User: An isoleucine in a target loop sits against both CDR1 and CDR3 of my nanobody. The target is methylated-DNA--[protein]-cysteine S-methyltransferase from a Patescibacteria bacterium.

Target: MNRFQYRVLKLTSEIPKGSITTYKILAEKLGTKAYKAVGSALKNNPTPIIIPCHRVVKSNGELGGFSSKVYRKEDLLREEGIEIKNNKIINFKERVYRF

Starting nanobody: QVQLQESGGGLVQAGGSLRLSCAASGRISSTYRMGWFRQAPGKEREFVAAINLLFDITKYVDSVKGRFTISRDNSKNTVYLEMNSLKPEDTAVYYCGAVRLGASNYYEPGSYDYWGQGTQVTVSS

Folding the sequences together gives this model.
Amino acid sequence: MNRFQYRVLKLTSEIPKGSITTYKILAEKLGTKAYKAVGSALKNNPTPIIIPCHRVVKSNGELGGFSSKVYRKEDLLREEGIEIKNNKIINFKERVYRF
Amino acid sequence: QVQLQESGGGLVQAGGSLRLSCAASGRISSTYRMGWFRQAPGKEREFVAAINLLFDITKYVDSVKGRFTISRDNSKNTVYLEMNSLKPEDTAVYYCGAVRLGASNYYEPGSYDYWGQGTQVTVSS
Repeated sequence: MNRFQYRVLKLTSEIPKGSITTYKILAEKLGTKAYKAVGSALKNNPTPIIIPCHRVVKSNGELGGFSSKVYRKEDLLREEGIEIKNNKIINFKERVYRF
Repeated sequence: QVQLQESGGGLVQAGGSLRLSCAASGRISSTYRMGWFRQAPGKEREFVAAINLLFDITKYVDSVKGRFTISRDNSKNTVYLEMNSLKPEDTAVYYCGAVRLGASNYYEPGSYDYWGQGTQVTVSS
């Protein structure tokens, strides 16, 4: 695990159940505008669910990517009480967690 | 299966110090969060401190910041709460809890899966 990925996953581990954050918020907290690099770090998360990368979505409220053979991002978020329509978080602003 | 046992409680005068321990038996791994909560008579169990064992991130309720420190030993099987500058309002039963990361809000007792029996802390004025 490289240093950048470690910092991304460390912040991600603190996103509460039932909340989401965005790639932009994570990048800004790390002092960078490298949004795609944050996305790549999350995609390569060695322990999904435990480090809840599924709680990171796009700034426009769209879910974004998620790599799992067992789980769908939409299903995980819905189990946490997050309402989703047409690949977008309902009540997005109320769900956003800021570090 | 995880079993938690608190120790180190007691009677102390205001301004004094105590160190609580929470020993875990069974498989507590680095993928857990450990928390300290407290419950005074007639009140609900409230958050005190938590530690994310994977990244060593610590959190505290505002009323204990600067006075209490949560830490762990290198084995990650024991978590401590060092309590300094104790006040009568810190009097409570202190509970240790554990939960897998990702499964909880660190400040909500309802999110925690495992609990110890509690240890009494009494701070006299």

How do they meet?

Expert: Every structure and binding verdict here comes from computation, not experiment. Numbering each chain sequentially, that isoleucine is target I50, touched by binder T31, R100, L101 and G102. Binder F55 lies against target Y6, L9, K10, S13 and I51, while binder R33 forms a salt bridge with target E14.

User: How would you describe the impact of I to T at position 57 with A to G at position 103?

Expert: Positive, most likely, making this variant the current lead. In CDR2, threonine keeps isoleucine's contact with target E14 but no longer packs against K10. In CDR3, glycine grazes target K17 and R55, where alanine grazed only K17. A polar residue may suit the charged helix, or flexibility may help CDR3; their effects aren't separated.

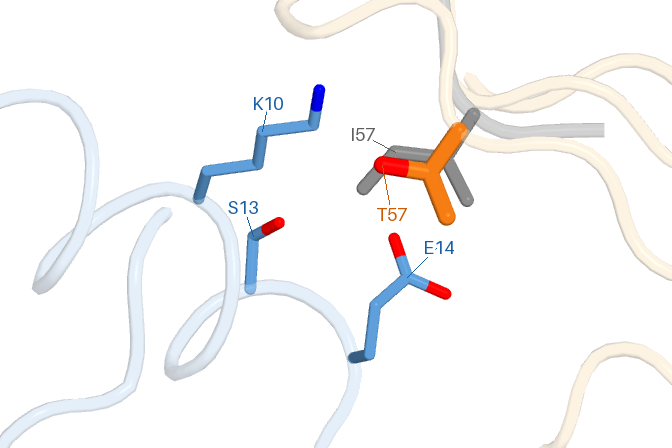
I to T at position 57, with the old side chain gray, the new orange, and target K10, S13 and E14 blue. Dashes in these pictures mark polar contacts in a single prediction; the description keeps to bonds found in a majority of the models.

User: How do T to H at position 57 and L to M at position 101 affect the favourability of binding?

Expert: It is predicted to fall sharply. Threonine meets target E14 and leucine meets I50, but the variant has no reliable placement. Either replacement might fit poorly.

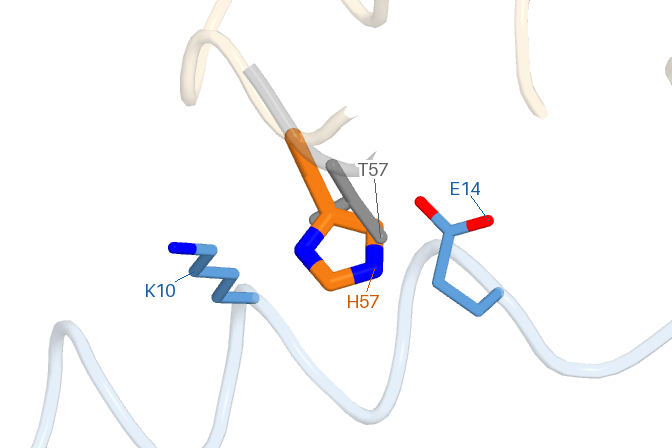
T to H at position 57, near target K10 and E14.

User: Does F to Q at position 55 make the binder stick better?

Expert: No, predicted binding is far worse, with no convincing docked structure. This CDR2 ring nestles between the target helix and I51, and polar glutamine probably cannot replace its broad hydrophobic surface.

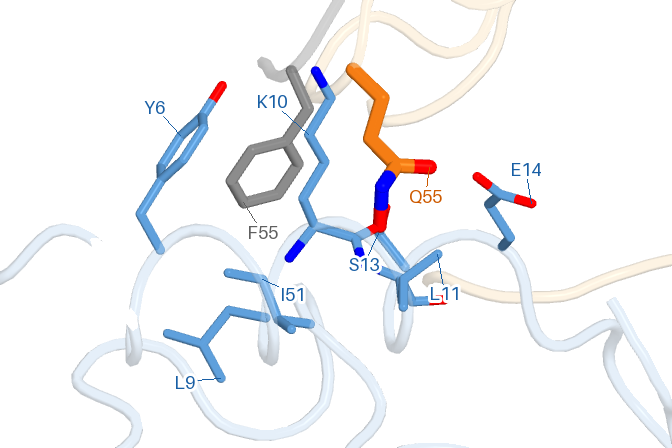
F to Q at position 55, near target Y6, L9, K10, S13 and I51.

User: Would you expect F to E at position 55 with L to F at position 101 to destabilise the complex?

Expert: Yes, likely severely. The binder's position becomes uncertain. Glutamate brings charge toward target L9 and I51, while phenylalanine adds bulk by I50, so either could be responsible.

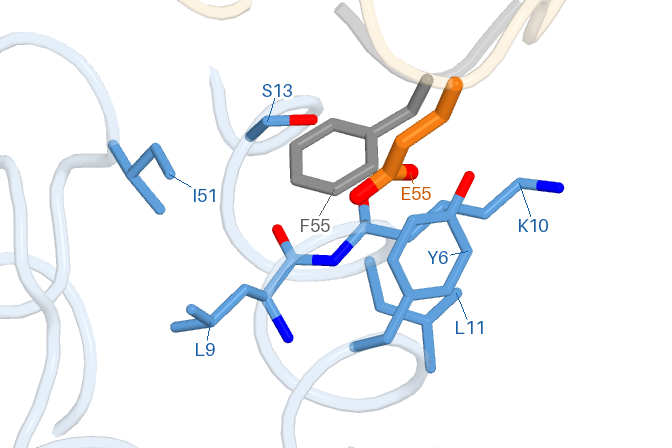
F to E at position 55, overlaid on the earlier pose near target Y6, L9 and I51.

User: What is the impact of R to V at position 100 with L to F at position 101?

Expert: Strongly negative, most likely. In the current lead, arginine brushes target I50 and leucine rests against it. Reshaping both CDR3 residues may spoil that fit, though no dependable structure shows how.

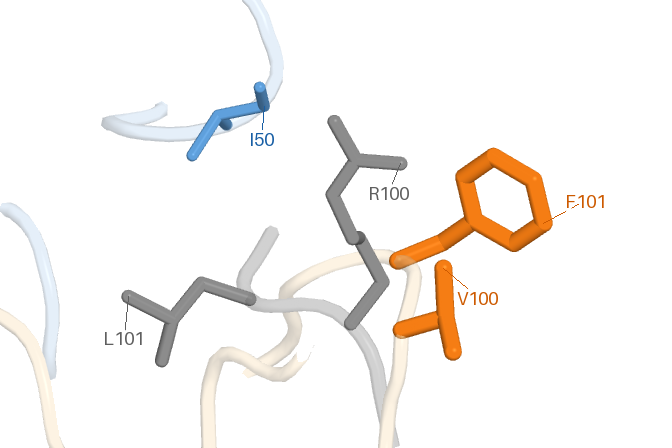
R to V at position 100 and L to F at position 101, overlaid on the earlier pose by target I50.

User: How does N to Y at position 105 affect the favourability of binding?

Expert: It is predicted to rise, and this variant becomes the current lead. Asparagine's hydrogen bond to the target K17 backbone gives way to tyrosine lying against P16, plausibly because aromatic rings pair well with proline. Binder R100 also settles onto target I50, while binder R33 loses a hydrogen bond to the target S13 backbone.

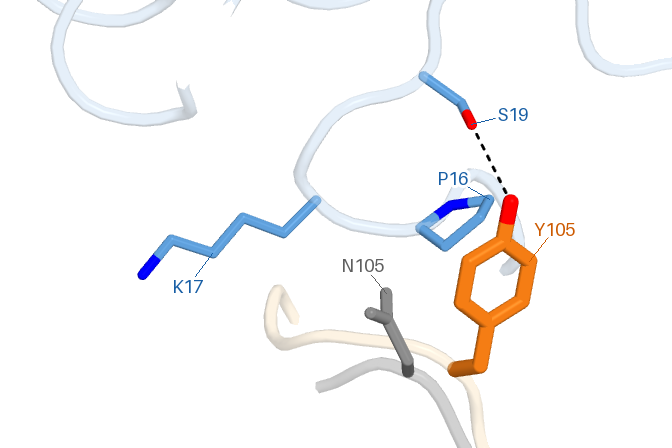
N to Y at position 105, near target P16, K17 and S19.

User: Does L to F at position 101 alone improve binding?

Expert: No, modelled binding is much worse, and no trustworthy arrangement emerges. Both residues are hydrophobic, so target I50 apparently needs a particular shape too. This edit could suffice to explain the earlier pairs containing it.

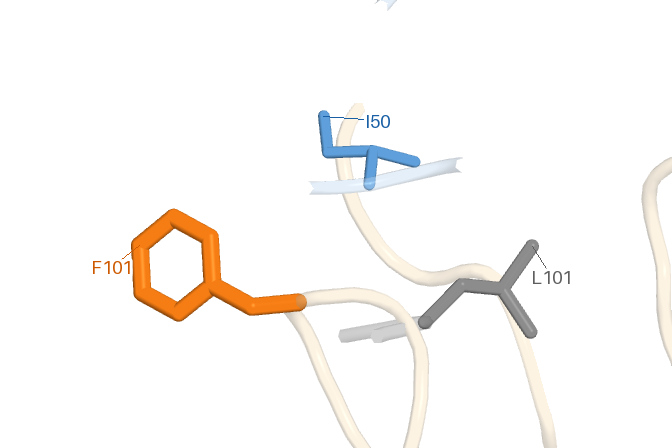
L to F at position 101, overlaid on the earlier pose by target I50.

User: Would R to I at position 100 with Y to M at position 105 destabilise the complex?

Expert: Yes, a large loss of stability is expected. The edits replace partners of target I50 and P16 together, and without a credible bound structure, the blame can't be divided.

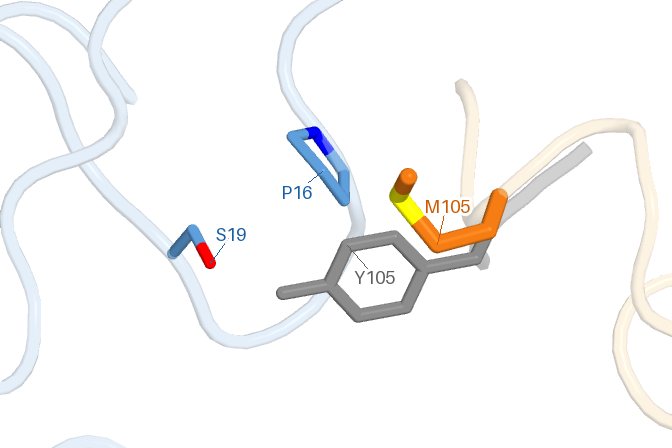
Y to M at position 105, near target P16 and S19.

User: How would you describe the impact of L to G at position 54 with S to Y at position 104?

Expert: Very negative, most likely. Leucine in CDR2 covers target I51, whereas glycine only skims K10. Tyrosine in CDR3 grazes target P16, where serine grazed P16 and K17. The binder shifts and its R100 leaves target I50, so lost packing is a plausible cause.

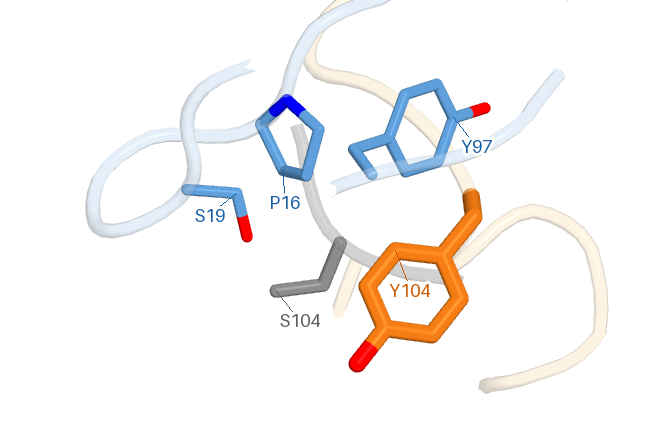
S to Y at position 104, with the old binder overlaid on the new pose near target P16, S19 and Y97.

User: What do F to D at position 55 and R to G at position 100 do to the favourability of binding?

Expert: It drops steeply in the predictions, leaving the placement unresolved. Short, charged aspartate seems a poor substitute for the ring beside target L9 and I51, and glycine has no side chain to lay against I50. Both may contribute.

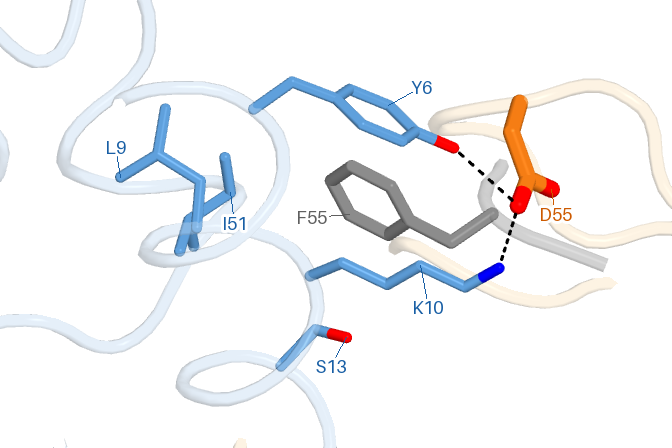
F to D at position 55, near target Y6, L9, K10, S13 and I51.

User: Do L to I at position 101 and G to L at position 102 make the binder stick better?

Expert: No, computed binding is far worse. Isoleucine only brushes target I49 and I50, losing leucine's packing. Residue 102 keeps its backbone bond to target I50 and reaches S13, but its bond to target R55 passes to binder G103. Binder R33 and N52 lose their bonds to target E14. New links, from binder K59 to target E14 and binder Y105 to the target K17 backbone, apparently don't compensate.

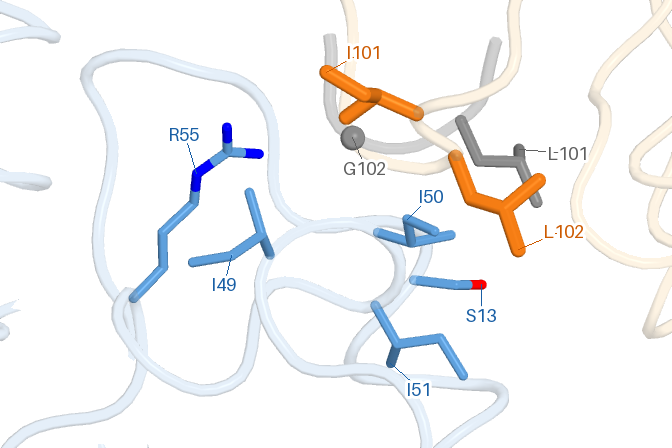
L to I at position 101 and G to L at position 102, near target S13, I49, I50 and R55.

User: Would you expect G to A at position 102 to destabilise the complex?

Expert: Yes, it is likely destabilised. Alanine keeps the backbone bond to target R55 and rests against I50 and P52, but loses glycine's backbone bond to I50. Binder R100 also stops packing there. Even a methyl group may hold the two backbones apart.

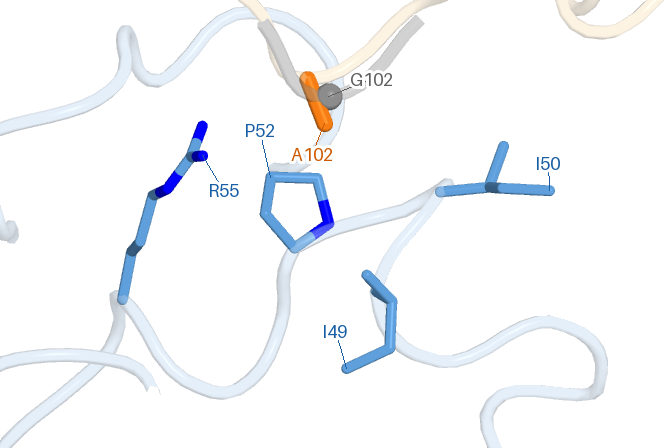
G to A at position 102, near target I49, I50, P52 and R55.

User: What is the impact of Y to E at position 105?

Expert: Negligible, most likely, so the current lead keeps tyrosine. Glutamate also lies against target P16, perhaps through its methylene groups, which suggests that this contact doesn't require a ring.

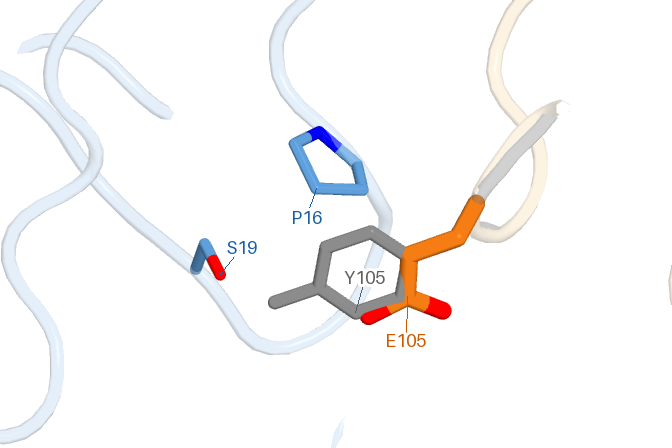
Y to E at position 105, near target P16 and S19.

User: How do F to K at position 55 and T to A at position 57 affect the favourability of binding?

Expert: It is expected to plunge, and the docking is unreliable. Threonine only skims target K10 and E14 in the current lead, so trading the well-packed ring for charged lysine is the likelier cause, though neither edit is isolated.

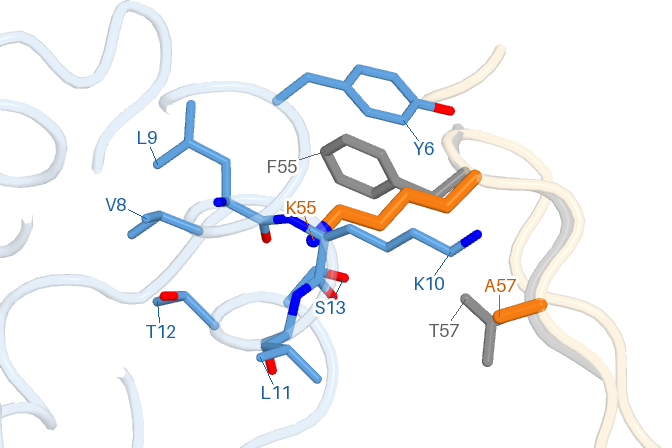
F to K at position 55 and T to A at position 57, overlaid on the earlier pose near target Y6, L9, K10 and S13.

User: Does R to N at position 33 with F to Q at position 55 improve binding?

Expert: No, predicted binding is much worse, with no settled orientation. Neutral asparagine cannot keep the CDR1 salt bridge to target E14. However, glutamine at 55 is already very damaging alone, so the bridge's worth remains unclear.

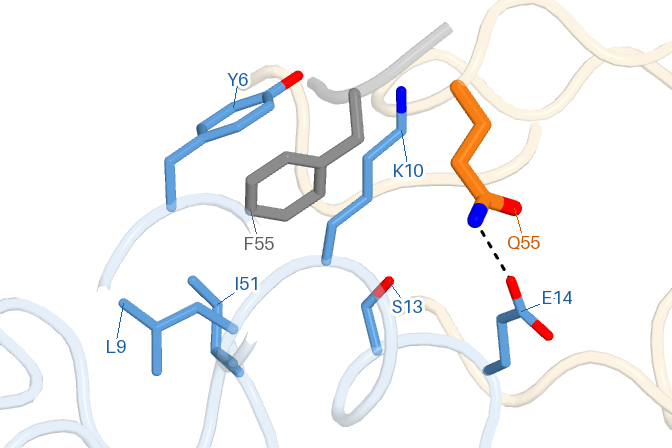
F to Q at position 55, near target Y6, L9, S13, E14 and I51.

User: Would R to N at position 100 destabilise the complex?

Expert: Yes, modelled stability falls. Arginine leans on target I50, whereas asparagine makes no lasting contact. Arginine's long aliphatic stem probably supplies reach and nonpolar surface that the shorter amide lacks.

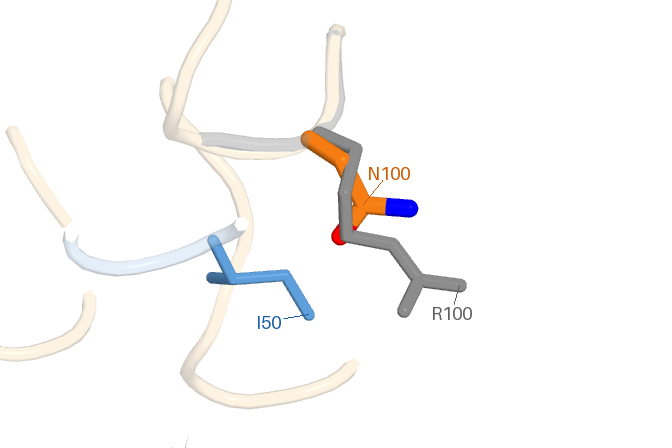
R to N at position 100, by target I50.

User: How would you describe the impact of F to N at position 55 with L to D at position 101?

Expert: Severely negative, most likely, with no believable bound arrangement. The hydrophobic partners of target I51 and I50 both become small polar residues, which are presumably costly to bury there.

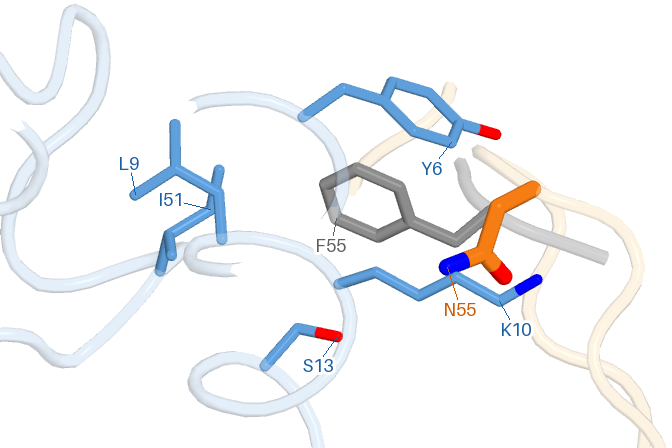
F to N at position 55, overlaid on the earlier pose near target Y6, L9 and I51.

User: How does Y to F at position 105 affect the favourability of binding?

Expert: It is predicted to be essentially unaffected, so tyrosine stays. Phenylalanine retains the contact with target P16 and adds one with Y97 without evident benefit. The hydroxyl appears dispensable.

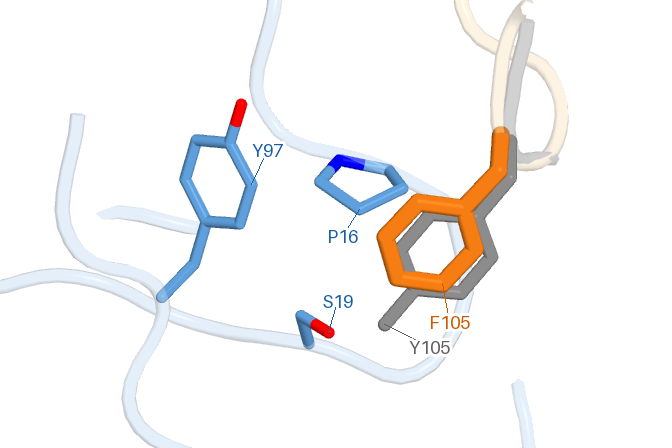
Y to F at position 105, near target P16, S19 and Y97.

User: Does T to S at position 31 make the binder stick better?

Expert: No, computed binding stays roughly where it was, and threonine is kept. Either CDR1 residue sits against target I50, so threonine's extra methyl seems to add little.

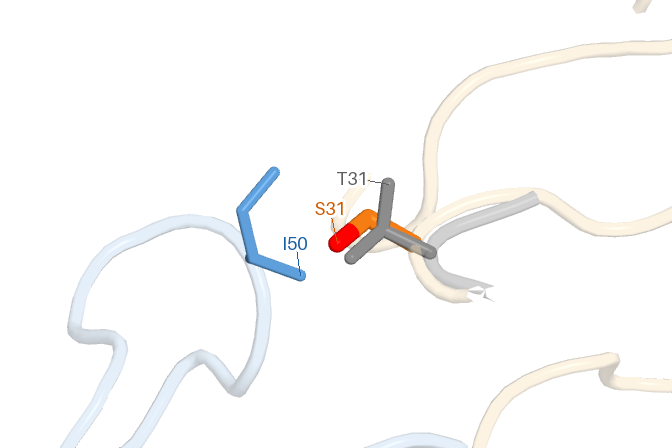
T to S at position 31, by target I50.

User: Which design comes out best overall?

Expert: The one carrying I to T at position 57, A to G at position 103 and N to Y at position 105. It is predicted to bind far better than the starting nanobody, and its confidently modelled interface includes a hydrogen bond between the backbones of binder G103 and target K17.

Final nanobody: QVQLQESGGGLVQAGGSLRLSCAASGRISSTYRMGWFRQAPGKEREFVAAINLLFDTTKYVDSVKGRFTISRDNSKNTVYLEMNSLKPEDTAVYYCGAVRLGGSYYYEPGSYDYWGQGTQVTVSS

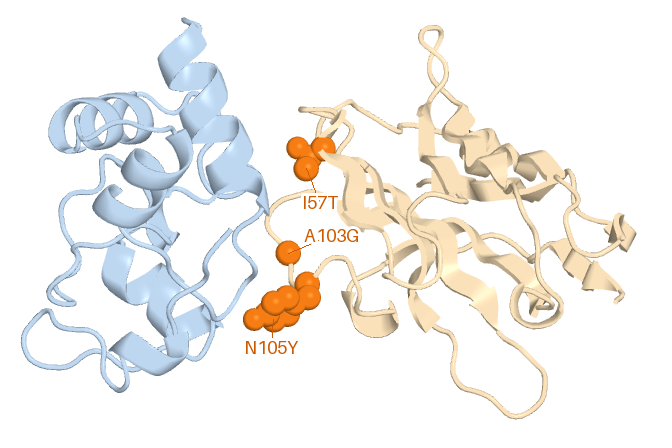
The whole final complex, with the target pale blue, the binder pale orange, and side chains that differ from the start as orange spheres.

User: What does this target want from a binder?

Expert: The predictions favour closely fitted hydrophobic side chains: phenylalanine at 55 between the target helix and I51, leucine at 101 against I50, and probably leucine at 54 against I51. They also favour a long arginine at 100 and glycine at 102, whose backbone bonds to target I50 and R55. Binder R33 and N52 supply polar partners for target E14, though neither is tested alone.

Position 105 seems to benefit from lying against target P16, with tyrosine, phenylalanine and glutamate about equal. Position 31 accepts threonine or serine, and binder T57 and G103 are favoured as a pair. The predictions argue against polar or charged residues at 55, reshaping 101, shortening 100 or adding a side chain at 102.